Changing an antibody's interface with thioredoxin

The target was thioredoxin from Eurotiomycetidae fungi: MVVQEIKNRGDYDKALAGEKLVLIDCFATWCGPCKAIAPKVDEFSETFAAEVDVYKVDVDECSELAAELGVRAMPTFIFFKNGQKLESVAGASPEPILAAINKFK

The starting antibody Fv, numbered sequentially along each chain, was: VH: QVQLVQSGAEVKKPGSSVKVSCKASGGTLSDYVVSWVRQAPGQGLEWMGGIFASSGTTNYAQKFQGRVTITADESTSTAYMELSSLRSEDTAVYYCARDIQSGEIPQGFDVWGQGTMVTVSS VL: QSVLTQPPSVSGAPGQRVTISCTGGNSNIGNRGKVHWYQQLPGAAPKLLIYGNFILMSGVPDRFSGSQSGTSASLAITGLQADDEADYYCQSYDKSTNLVFFGGGTQLTVL

The site combined the target's loop residues W30, V59, D60, V71, R72 and M74 with a helix carrying E64 and A67. Light-chain CDR-L2 and the nearby framework supplied most of the starting contacts, helped by CDR-L1 and heavy-chain CDR-H3. All structures and binding effects were computed, not measured. Each step was compared with the incumbent, the best design up to that point.

Step 1 combined heavy-chain I100G with light-chain F54K, and the prediction suggested much poorer binding. Heavy-chain I100 had packed against target W30, and light-chain F54 against target A66, A67 and V71. The variant had no reliable pose, but glycine removes a side chain and lysine brings charge to a nonpolar patch, so either could have cost hydrophobic contact.

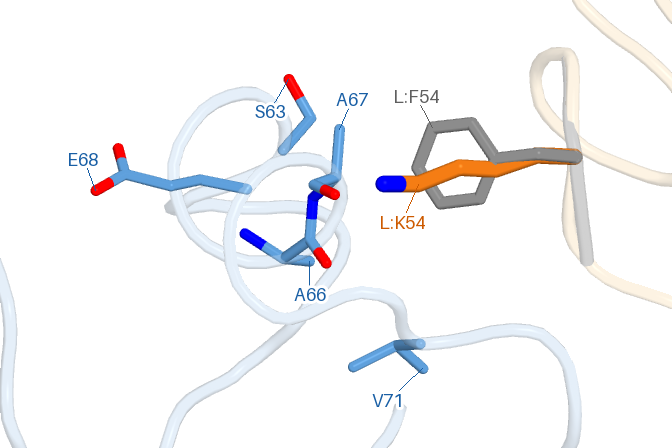
Light-chain F54K, overlaid on the earlier pose, near target A66, A67 and V71, with the old side chain gray, the new one orange and target residues blue. Dashes in these pictures mark polar contacts in a single prediction; the text counts only contacts that most of the models share.

In step 2, heavy-chain Q101N and light-chain I55V were expected to weaken the complex greatly. Heavy-chain Q101 had only grazed target T29, W30 and D60, while light-chain I55 had rested on target V59 and M74. Both substitutions shorten a side chain by one carbon. Lost reach was a possible cause, though no dependable pose emerged to show it.

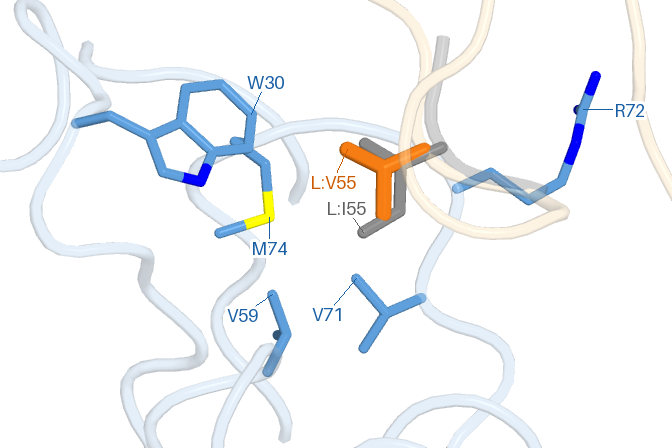
Light-chain I55V with target V59, V71 and M74.

Step 3 brought heavy-chain E104G with light-chain N31R and M57L, and there was reason to expect weaker binding. Only light-chain M57 had made steady contact, against target W30. Branched leucine may fit an indole ring less well than flexible methionine, but the pose was uncertain and the other two substitutions also changed the charge.

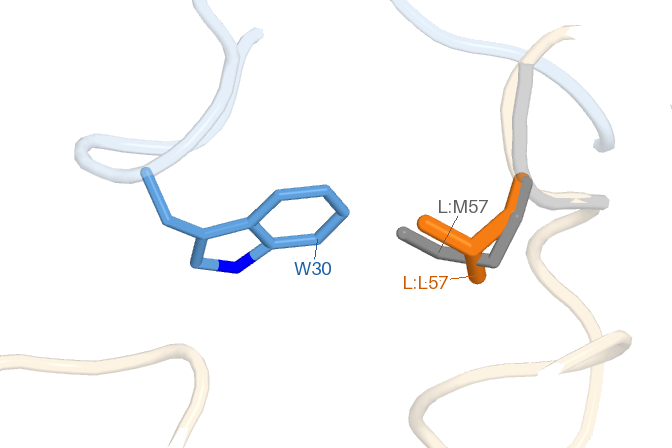
Light-chain M57L with target W30.

For step 4, modelling light-chain Y51P, F54Y and L56H suggested far poorer binding. Light-chain Y51 had packed on target W30 and D60 and hydrogen-bonded to D60, while light-chain L56 had bonded backbone to backbone with target R72. The variant could not be placed with confidence. Proline lacks tyrosine's aromatic ring and hydroxyl and restricts the backbone, making it a plausible contributor.

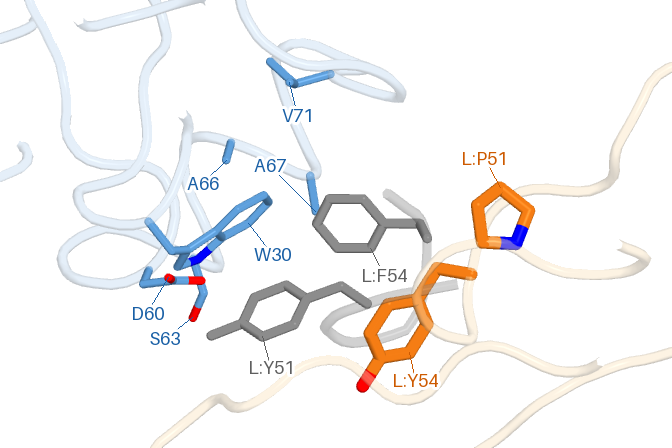
Light-chain F54Y and Y51P with target W30, D60 and A67.

Light-chain Y51D, F54Y and I55F, in step 5, were expected to leave the complex much weaker. Again no trustworthy pose was found. Aspartate would put a negative charge beside target D60, where tyrosine had made a hydrogen bond, and phenylalanine might crowd the space that isoleucine had filled against target V59 and M74.

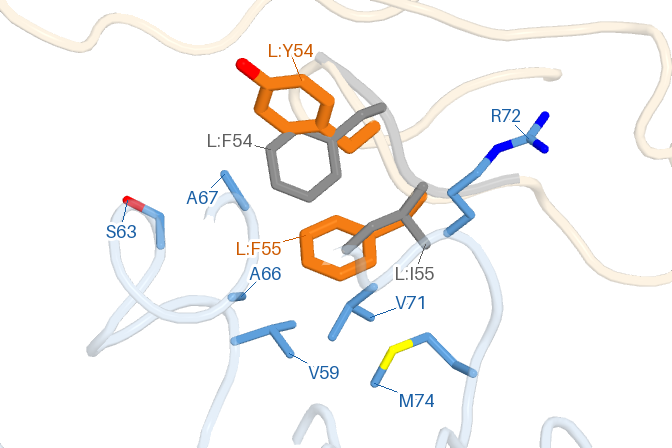
Light-chain I55F and F54Y, overlaid on the earlier pose, with target V59, A67 and M74.

Step 6 introduced heavy-chain Q101R with light-chain R32N and Y93V, giving reason to expect stronger binding and a new incumbent. Where glutamine had made only glancing contact, heavy-chain R101 packed on target D60 and formed salt bridges with D60 and E61. Light-chain N32 still packed on target E64, with a hydrogen bond replacing the former salt bridge. Light-chain position 93 had no steady contact before or after. Arginine's long, positive side chain suited the acidic pair and was the likeliest source of the gain, although it was not tested alone.

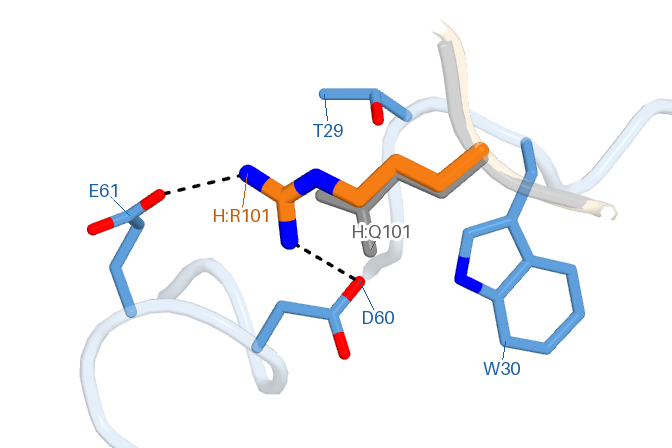
Heavy-chain Q101R with target W30, D60 and E61.

In step 7, evaluating heavy-chain G103T with light-chain F54Y suggested better binding, and both were carried forward. Light-chain F54 had packed on target A66 and A67 in the incumbent, whereas tyrosine kept only A67. Heavy-chain position 103 stayed out of steady contact. The contacts did not explain the gain, though replacing glycine may have steadied CDR-H3.

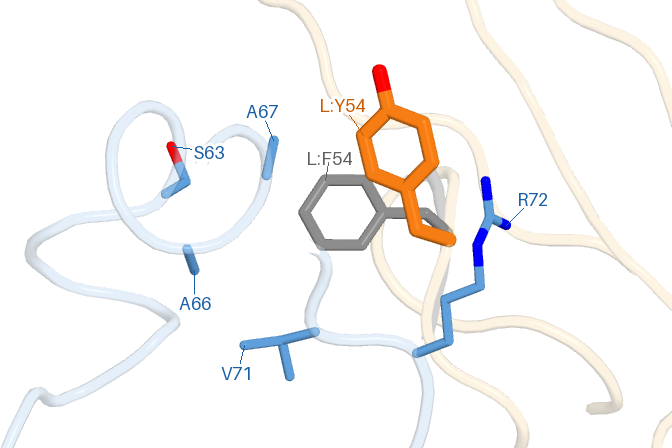
Light-chain F54Y with target A66, A67 and V71.

Step 8 paired heavy-chain I100V with light-chain Y54W and was expected to weaken the complex sharply. Valine still packed on target W30, and tryptophan on target A67, so the same partners remained. The smaller valine or the bulkier ring may have fitted less closely, but the contacts did not reveal which.

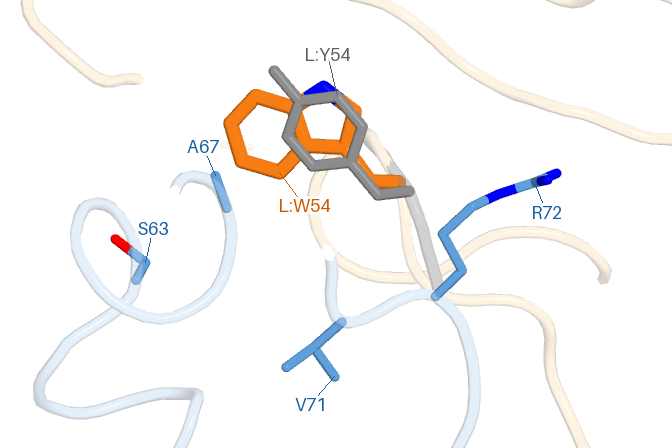
Light-chain Y54W with target S63, A67 and V71.

With light-chain Y54P and L56K in step 9, there was reason to expect much weaker binding. Proline gave up the packing on target A67 and merely brushed target V71 and R72. Lysine kept the backbone hydrogen bond to target R72, while bringing a like charge near it. Losing the aromatic ring against the helix was the more visible change.

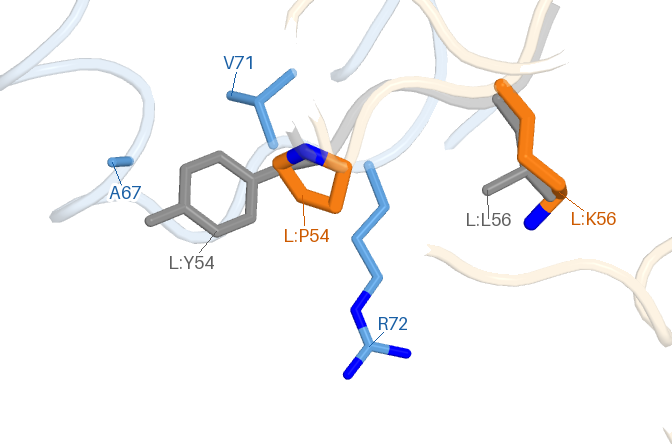
Light-chain Y54P and L56K with target A67, V71 and R72.

The prediction for step 10, light-chain N32L and Y54F, suggested essentially unchanged binding, so the incumbent stayed. Leucine packed on target E64 without asparagine's hydrogen bond, and phenylalanine packed on target A67 as tyrosine had. Unless the two effects offset each other, neither that bond nor the tyrosine hydroxyl mattered much.

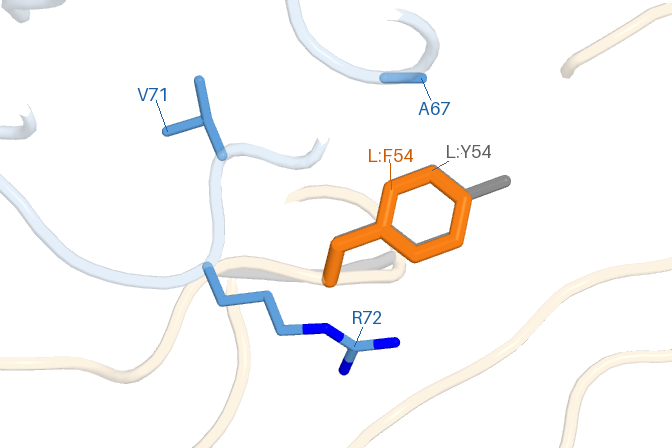
Light-chain Y54F with target A67, V71 and R72.

In step 11, heavy-chain I100V with light-chain N32S and I55L was expected to weaken the complex. Valine stayed on target W30, and serine kept the hydrogen bond to target E64 but lost the packing. Leucine added target V71 and R72 to the existing V59 and M74 contacts. Two hydrogen bonds from the starting design also returned, from light-chain K34 to the backbone of target D60 and from the backbone of light-chain D62 to target R72. More contacts thus did not mean better predicted binding, perhaps because the two smaller side chains fitted more loosely.

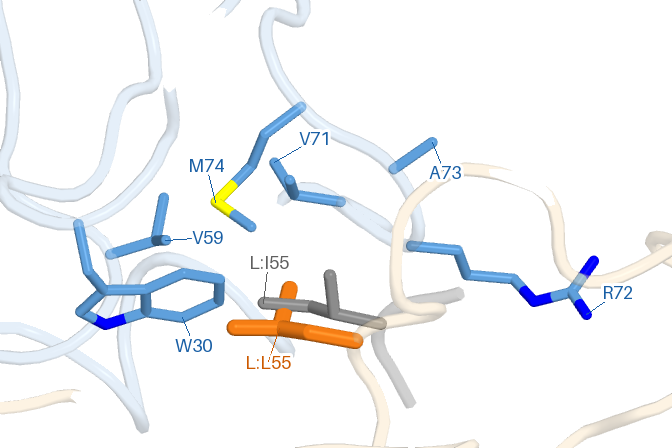
Light-chain I55L with target V59, V71, R72 and M74.

Step 12 joined heavy-chain I100R to light-chain Y54F, and there was reason to expect far weaker binding. No reliable pose remained. Since light-chain Y54F had been tolerated in step 10, suspicion fell on the arginine, which replaced a compact hydrophobic partner of target W30 and put a second positive charge next to heavy-chain R101.

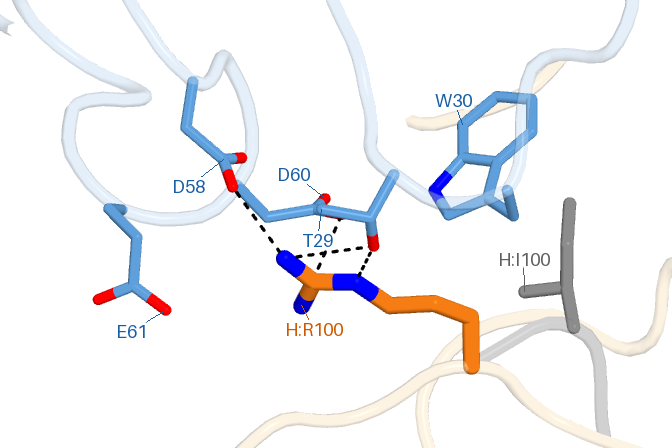
Heavy-chain I100R with target W30, D58 and D60.

For step 13, assessing heavy-chain R101L with light-chain L56Y suggested much poorer binding. Leucine cannot reproduce arginine's salt bridges to target D60 and E61. Tyrosine added bulk at a position that had contacted target R72 through its backbone. With the pose uncertain, either could have contributed.

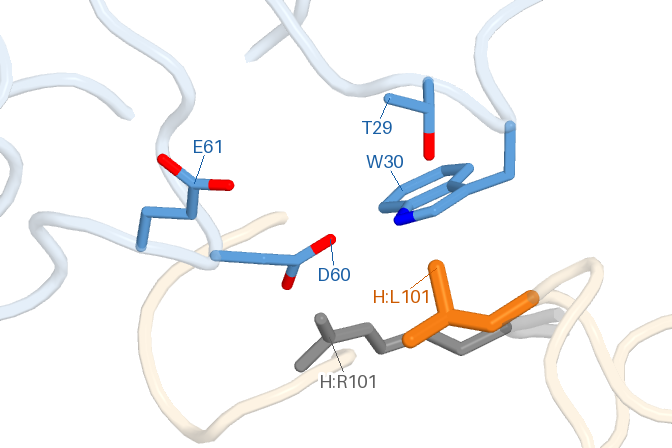
Heavy-chain R101L with target W30, D60 and E61.

Heavy-chain R101E with light-chain Y51F and I55F, in step 14, was expected to weaken the complex severely. The variant had no dependable pose. Glutamate would probably repel target D60 and E61, and light-chain F51 lacked the hydroxyl for bonding to target D60. As in step 5, light-chain F55 may have been too large for its place against target V59 and M74.

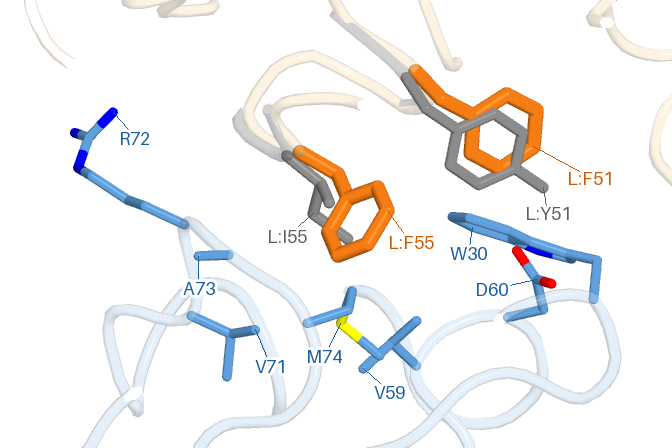
Light-chain I55F and Y51F, overlaid on the earlier pose, with target W30, V59, D60 and M74.

Step 15 made heavy-chain I100L and R101G, giving reason to expect much weaker binding. Leucine preserved packing on target W30, but glycine made no steady contact, so the salt bridges to target D60 and E61 disappeared. This supported a central role for the arginine, although leucine's different shape could also have mattered.

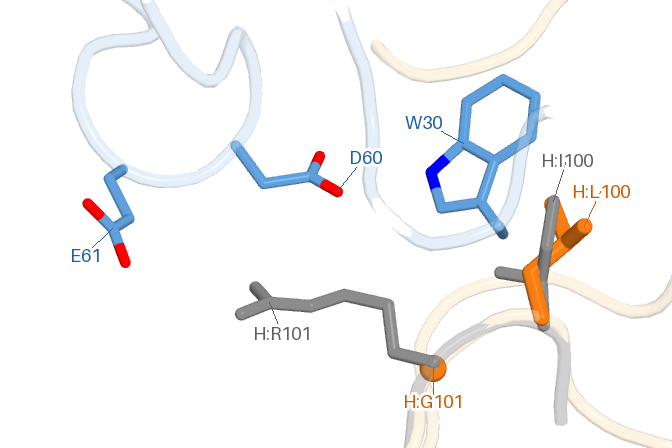
Heavy-chain R101G and I100L with target W30, D60 and E61.

In step 16, modelling heavy-chain Q107S with light-chain L56A suggested better binding, and the variant became the incumbent. Heavy-chain position 107 had no steady contact in either form. Alanine retained the backbone hydrogen bond to target R72, and neighbouring light-chain I55 gained packing on target V71. A smaller side chain may have let CDR-L2 settle closer, but the two substitutions were not separated.

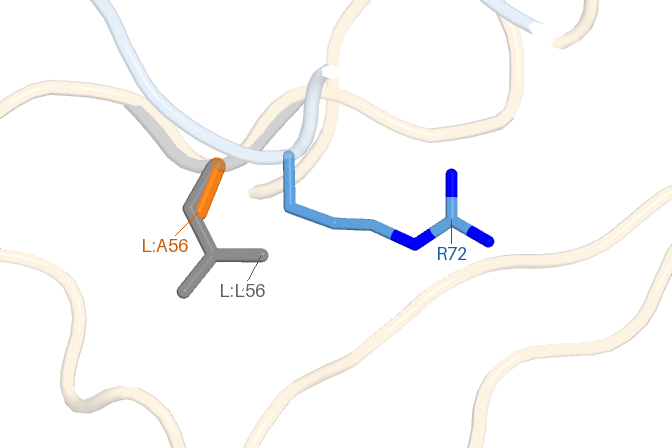
Light-chain L56A with target R72.

That variant was the best overall, with a confidently modelled interface and far better predicted binding than the start. It carried heavy-chain Q101R, G103T and Q107S, and light-chain R32N, F54Y, L56A and Y93V.

Its sequence was: VH: QVQLVQSGAEVKKPGSSVKVSCKASGGTLSDYVVSWVRQAPGQGLEWMGGIFASSGTTNYAQKFQGRVTITADESTSTAYMELSSLRSEDTAVYYCARDIRSTEIPSGFDVWGQGTMVTVSS VL: QSVLTQPPSVSGAPGQRVTISCTGGNSNIGNNGKVHWYQQLPGAAPKLLIYGNYIAMSGVPDRFSGSQSGTSASLAITGLQADDEADYYCQSVDKSTNLVFFGGGTQLTVL

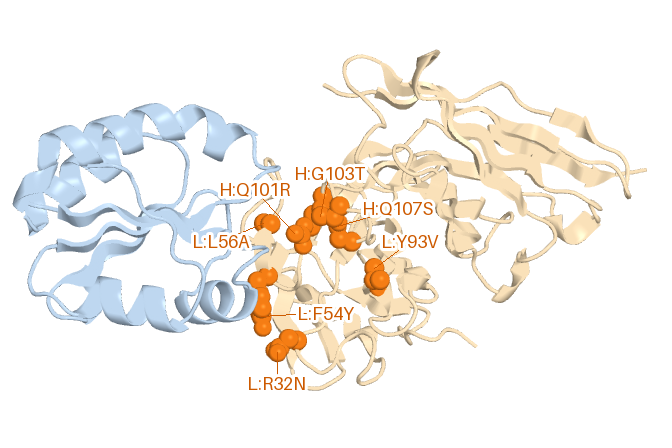
The final complex, with the target pale blue, the antibody pale orange and the side chains that differ from the start shown as orange spheres.

The predictions favored a binder that met the target's acidic D60 and E61 with arginine at heavy-chain 101, and surrounded target W30 with heavy-chain I100 and light-chain Y51 and M57, the tyrosine also bonding to target D60. They favored isoleucine at light-chain 55 against target V59, V71 and M74, and tyrosine or phenylalanine at light-chain 54 against target A67. Light-chain 56 bonded to target R72 through its backbone, and alanine sufficed there. Light-chain 32 accepted asparagine or leucine, both of which packed on target E64.

Because substitutions always came in groups, the things to avoid remained inferences. The predictions disfavored variants that removed or reversed the charge of heavy-chain R101, put lysine, proline or tryptophan at light-chain 54, or placed histidine, lysine or tyrosine at light-chain 56. They also disfavored every variant that replaced heavy-chain I100 or light-chain Y51, I55 or M57, even with a close chemical relative.